Researcher: How does a small helical protein hold on to a site that mixes charged side chains with exposed leucines, prolines and glycines? That is the problem posed by this Nudix hydrolase domain-containing protein from unclassified Phycisphaerae.

The target sequence, possibly a single domain, is: MQTPVREGVVIVVVRDSRFLVIRRAAGILAGGAWCFVGGAIESGESQPAAAAREFHEEIGGRIRPIRKVWESCPSPTLKLHWWLAELNGEALRANPAEVAEFRWCTADEIERLEGLLPGNREFLTLLAQGELTL

The starting 67-residue minibinder is: NKAKEFFKEVNKFLEEIIRNNYKISAKKLKKFYEEKEKKAKELGVLEKFLNRAIDFDLIEKEVKKKQ

This is the structural model for those sequences.
Amino acid sequence: MQTPVREGVVIVVVRDSRFLVIRRAAGILAGGAWCFVGGAIESGESQPAAAAREFHEEIGGRIRPIRKVWESCPSPTLKLHWWLAELNGEALRANPAEVAEFRWCTADEIERLEGLLPGNREFLTLLAQGELTL
Amino acid sequence: NKAKEFFKEVNKFLEEIIRNNYKISAKKLKKFYEEKEKKAKELGVLEKFLNRAIDFDLIEKEVKKKQ
């Protein structure tokens, strides 16, 4: 029996040439690691709706999803859809169960973070090489 | 060879959870992750294993929803 492929979103929020990244809370898997905001797409949910919902659940703000910019497959049973989005000016508030902190970083600053999850490094590499456009 | 067997074991475990509708405790899932992280470091494949962290995280979230 084939295992179904699950789908998720990763949200790339850019403001003033800086990306929003989060440090994962200590109590969850890969706690203390840095990554972009993301999560699973729920049954019947569109990718932009999932992006907005996951962003709000993790850091409290609202985003306007703009377009999908990349797909990645971290495992044989998981596909991620990477979405460019814009913050709608609301104050951010980390959900401490999932997010220890958030930071606005240039691509170079993100590359130098200790504990950046490898899939996020791949995104930045492709962006720097011109293989992805925002 | 040992790295290939390691990732087959990881894949098999996660696929069984998915097929079994996420019937596992969050504690057992986290324990498996931590044990495999340590093994991955011993085998020299830690970075490749950490690429799977999002996979485990999304599974954990589903497990917690169904508890």

Modeller: All structures and binding outcomes here come from computation, not measurement. At the start, the binder's third helix runs past the target's Arg6, Arg24, Leu78 and Pro118. Its first helix lies by the target's N-terminus, and its second reaches the target's Leu29. Each round alters the binder and is judged against the current lead, the best design so far.

Researcher: Is Asp57Ser, in the third helix, deleterious to binding?

Modeller: No, it is predicted to be advantageous, and becomes the current lead. Asp57 forms a salt bridge with the target's Arg24, whereas serine makes a hydrogen bond to it. Nearby, binder Phe56 gains contact with the target's Leu29, and binder Glu60 reaches Ile28 and the Leu29 backbone, though a few contacts elsewhere lapse. The smaller side chain may let the helix settle against that loop.

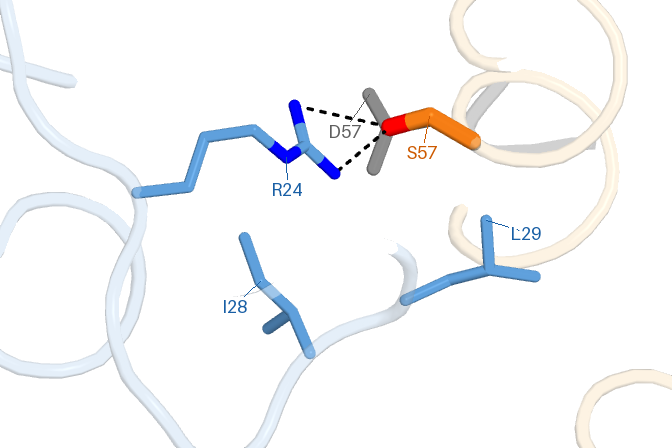
Asp57Ser with the target's Arg24, Ile28 and Leu29; close-ups show the old side chain in gray, the new in orange and target residues in blue. Throughout, dashed lines are the polar contacts of just the one model drawn; the text counts only contacts that most of the models share.

Researcher: What is the effect of Lys48Glu with Ile59Ala?

Modeller: Negative, and strongly so in the prediction. Both are in the third helix, where Lys48 has no lasting target contact and Ile59 rests against the target's Arg6. The variant cannot be placed reliably on the target. Lost packing is a plausible cause, but the charge reversal could also contribute.

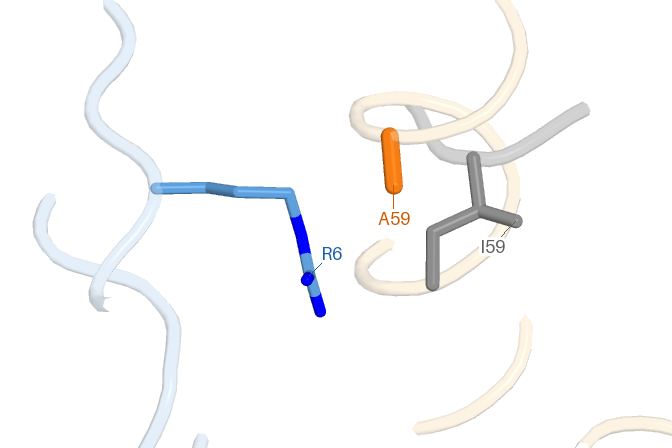
Ile59Ala with the target's Arg6.

Researcher: Briefly, what is the expected effect of Ile18Phe?

Modeller: It is expected to diminish binding. In the first helix, phenylalanine keeps isoleucine's contacts with the target's Thr3 and Arg6 and adds Thr77. However, binder Asn11 loses the target's Pro76, and binder Glu15 loses Thr3 and Thr77. The bulky ring may displace the rest of its helix.

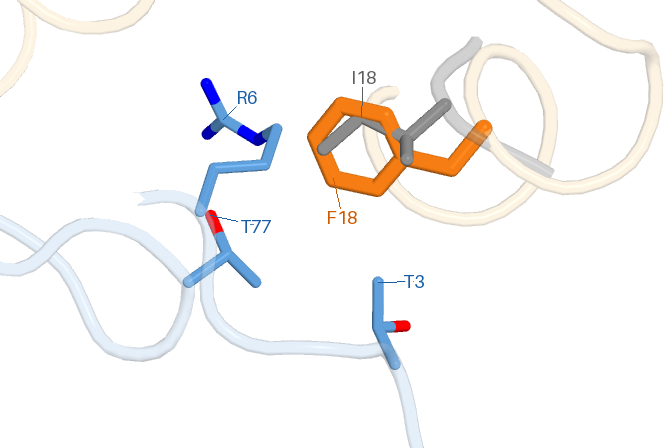
Ile18Phe with the target's Thr3, Arg6 and Thr77.

Researcher: Is the Phe56Leu variant predicted to bind more strongly?

Modeller: No, it appears to bind more weakly. From the third helix, Phe56 lies against the target's Leu29, which leucine only grazes. Other contacts shuffle, with binder Asn51 losing its hydrogen bond to the target's Gly119 backbone. The ring's reach and broad face seem to matter.

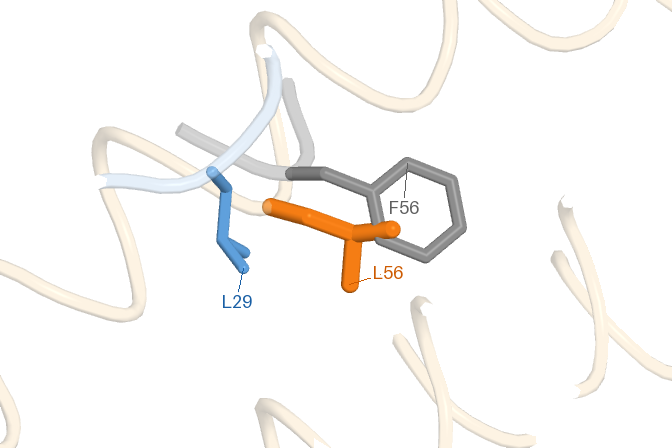
Phe56Leu with the target's Leu29.

Researcher: Would you keep Leu50Val or drop it?

Modeller: Drop it; predicted binding suffers badly. Leu50, early in the third helix, leans on the target's Pro118, while valine only brushes Leu117 and Pro118. Binder Ile54 also loses the target's Leu80. Valine is probably too short, and its branching near the backbone suits a helix less well.

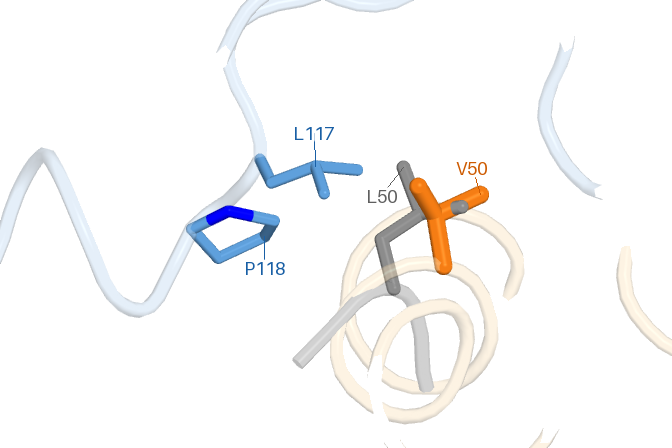
Leu50Val with the target's Leu117 and Pro118.

Researcher: How does Ile17Thr with Asn51Leu compare with the current lead?

Modeller: Binding is likely improved, and both substitutions carry forward. Position 17, in the first helix, has no persistent target contact either way. In the third helix, Leu51 trades asparagine's hydrogen bond to the target's Gly119 backbone for packing against Pro74 and Pro118. Proline rings offer nonpolar surface that should suit leucine. The first helix's contacts rearrange too, however, and neither substitution is tested alone.

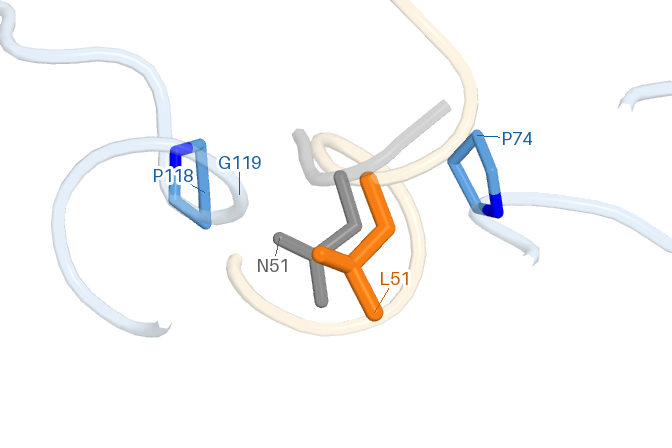
Asn51Leu with the target's Pro74, Pro118 and Gly119.

Researcher: Is Arg52His with Asp55Thr deleterious?

Modeller: Yes, severely, according to the prediction. Both lie in the third helix. Histidine touches the target's Ser75, as arginine does. Threonine keeps Asp55's hydrogen bond to the target's Ser75 and its contact with Leu78, but loses the hydrogen bond to Thr77. A carboxylate may bridge those hydroxyls better, though the histidine could share the blame.

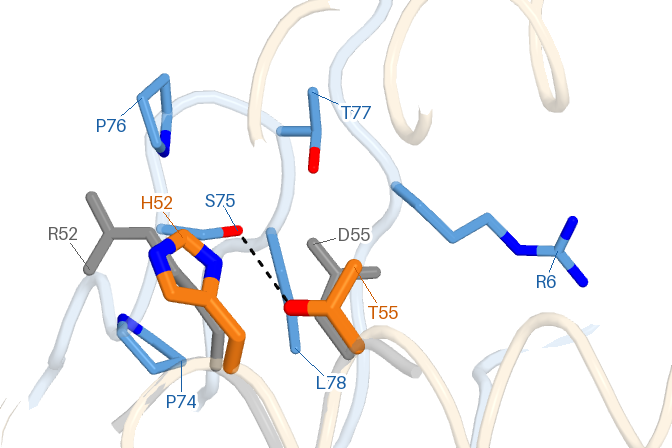
Arg52His and Asp55Thr with the target's Arg6, Pro74 to Leu78.

Researcher: What does Asp55Ile with Leu58Met do?

Modeller: Negative, by a wide predicted margin. In the current lead, Asp55 hydrogen-bonds to the target's Ser75 and Thr77, and Leu58, a turn along, nestles against Gly39, Ala40 and Leu78. No dependable binding arrangement emerges for the variant. Isoleucine's side chain cannot make those hydrogen bonds, and flexible methionine may fit less snugly, but their effects cannot be separated.

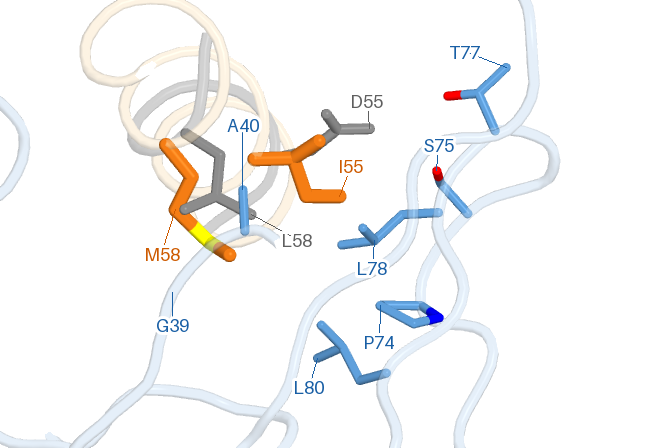
Asp55Ile and Leu58Met with the target's Gly39, Ala40, Ser75, Thr77, Leu78 and neighbours.

Researcher: What should I expect from Glu37Lys?

Modeller: It is expected to diminish binding greatly. Neither side chain at this second-helix position makes sustained contact with the target. Elsewhere, binder Leu51 loses the target's Pro74, and binder Asp55 its packing against Ser75. The contacts do not really explain so large a drop, though reversing a charge might disturb the lysine-rich binder itself.

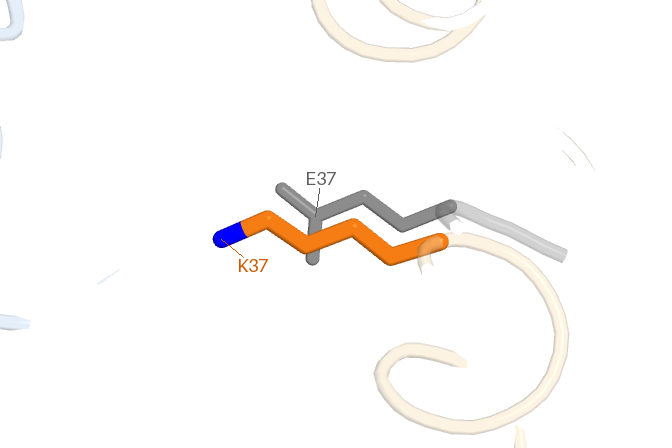
Glu37Lys, with no target residue close enough to draw.

Researcher: Is Ala53Lys predicted to bind more strongly?

Modeller: No, it appears to bind far more weakly. Ala53, in the third helix, lightly touches the target's Leu29, Ala30 and Leu117. With lysine, the binder finds no convincing position. I infer that this nonpolar space cannot accommodate a long, charged side chain.

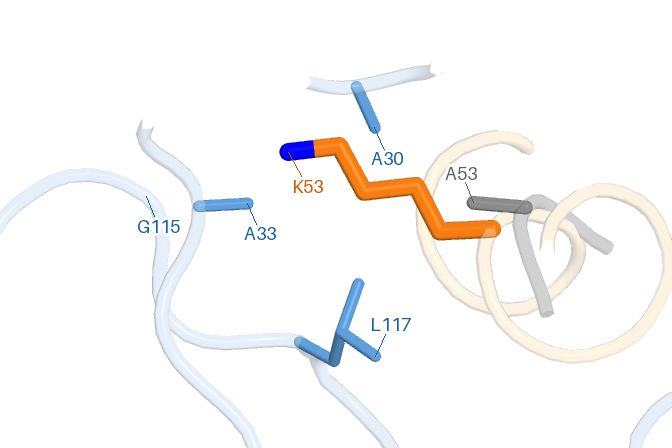
Ala53Lys with the target's Ala30, Ala33, Gly115 and Leu117.

Researcher: Keep or drop Ser57Asp?

Modeller: Drop it; modelled binding falls sharply. The salt bridge to the target's Arg24 returns in place of serine's hydrogen bond, but binder Glu60 loses the target's Ile28, and binder Asp55 no longer packs against Ser75. This agrees with the first round, suggesting that fit matters more here than pairing charges.

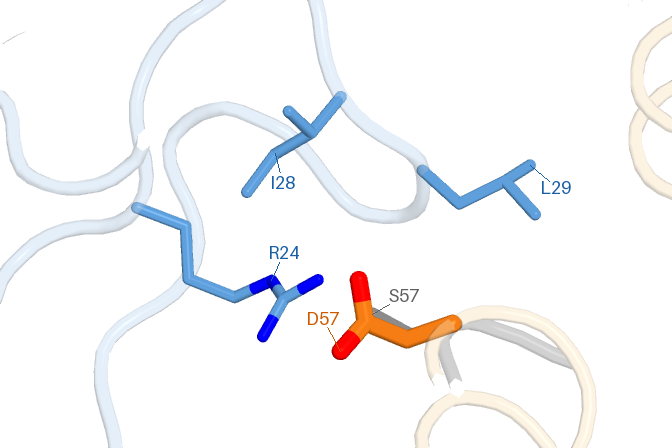
Ser57Asp with the target's Arg24, Ile28 and Leu29.

Researcher: Report the expected outcome of Glu60Pro relative to the current lead.

Modeller: Likely much impaired. Glu60 lies against the target's Ile28 and Leu29 and hydrogen-bonds to the Leu29 backbone. The proline variant has no trustworthy placement. Besides removing that side chain, proline lacks a backbone amide hydrogen and probably distorts the third helix.

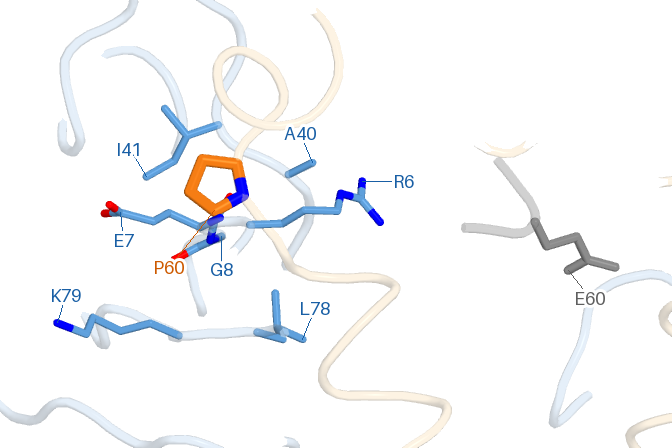
Glu60Pro, laid onto the earlier design's pose, with target residues including Arg6, Ala40 and Leu78.

Researcher: Is Arg19Ala deleterious?

Modeller: Yes, it is predicted to be. From the first helix, Arg19 stretches along the target's Met1 and Pro4 and hydrogen-bonds to the Gln2 backbone. Alanine keeps none of this, and binder Glu15 also loses Pro4. Arginine's length and polar tip apparently help secure the target's N-terminus.

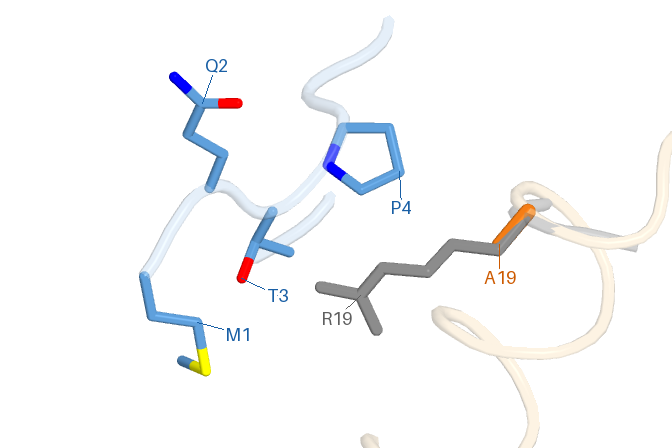
Arg19Ala with the target's Met1, Gln2, Thr3 and Pro4.

Researcher: And the effect of Phe56Arg?

Modeller: Negative, with a large predicted loss. The ring that covers the target's Leu29 gives way to a flexible, charged chain, and the complex can no longer be modelled with confidence. Together with the leucine result, this suggests a need for a large nonpolar side chain.

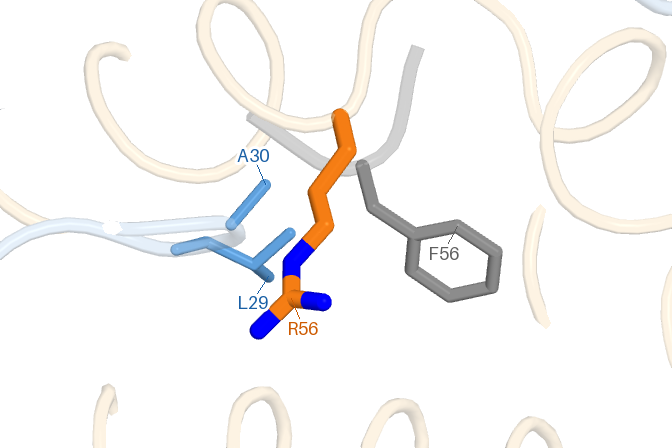
Phe56Arg, laid onto the earlier design's pose, with the target's Leu29 and Ala30.

Researcher: What is the expected effect of Arg52Tyr?

Modeller: It is expected to enhance binding, and becomes the current lead. Arginine contacts the target's Ser75, while tyrosine extends that contact to Pro76. Aromatic rings often stack well on proline, which may explain the gain. The smaller histidine tried earlier does not reach Pro76, though it comes with another substitution. Elsewhere, binder Lys61 gains a salt bridge to the target's Glu58, and binder Tyr22 loses a hydrogen bond to Arg6.

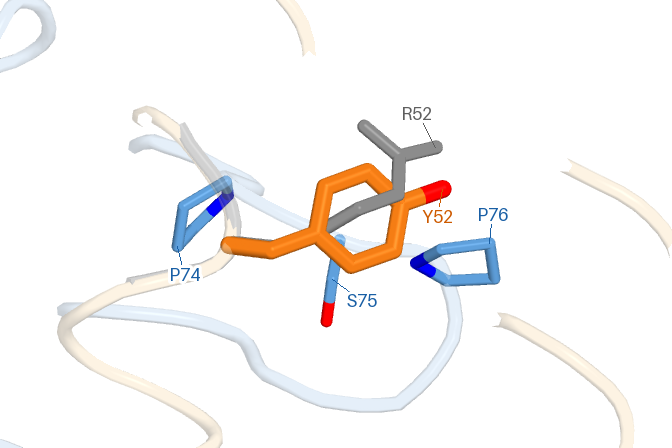
Arg52Tyr with the target's Pro74, Ser75 and Pro76.

Researcher: Is Leu58Tyr with Glu60Val predicted to bind more strongly?

Modeller: No, it appears to bind more weakly. Tyr58 retains leucine's contacts, adding the target's Leu80 and a hydrogen bond to the Gly39 backbone. Val60, however, loses Ile28 and the backbone hydrogen bond to Leu29, which it now scarcely reaches. Binder Lys61 also loses salt bridges to the target's Glu54 and Glu58. The losses seem to outweigh the gains, but either substitution could be responsible.

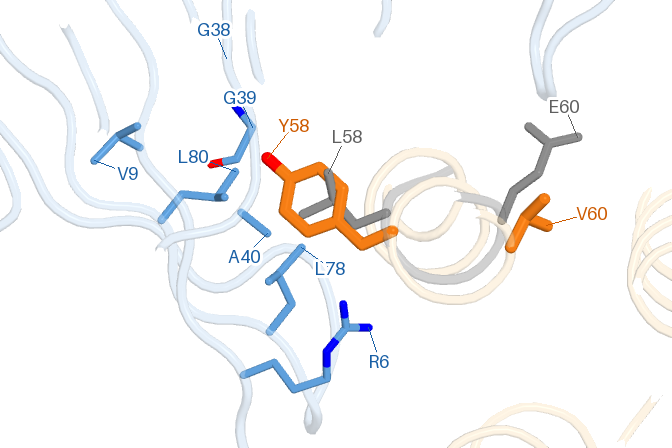
Leu58Tyr and Glu60Val with target residues including Gly39, Ala40, Leu78 and Leu80.

Researcher: Which design is best overall?

Modeller: The one carrying Ile17Thr, Asn51Leu, Arg52Tyr and Asp57Ser. It is predicted to bind far better than the start, with a confidently modelled interface.

Its sequence is: NKAKEFFKEVNKFLEETIRNNYKISAKKLKKFYEEKEKKAKELGVLEKFLLYAIDFSLIEKEVKKKQ

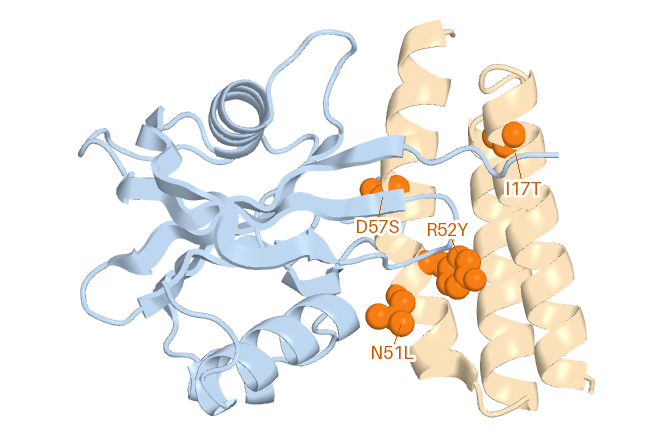
The whole final complex, with the target pale blue, the binder pale orange and side chains that differ from the start as orange spheres.

Researcher: So what does this target want from a binder?

Modeller: The predictions favor a third helix that offers well-sized nonpolar side chains to the target's prolines and leucines: binder Leu50 against Pro118, Tyr52 against Pro76, and Phe56 against Leu29. They prefer small residues at binder positions 53 and 57, with serine beating aspartate beside the target's Arg24. In the binder's first helix, they favor isoleucine at 18 and a long arginine at 19.

Binder Leu51, Leu58 and Ile59 also supply packing, and Asp55 links the target's Arg6, Ser75 and Thr77, but the evidence for these comes from paired substitutions. Binder Glu60 holds the target's Leu29 loop, while Lys61 meets its Glu54, Glu58 and Glu98.

The predictions argue against shortening binder positions 19 or 50, an aromatic ring at 18, positive charge at 37, 53 or 56, and proline at 60. Above all, they favor side chains that fit without costing their neighbours' contacts, even at the price of a salt bridge.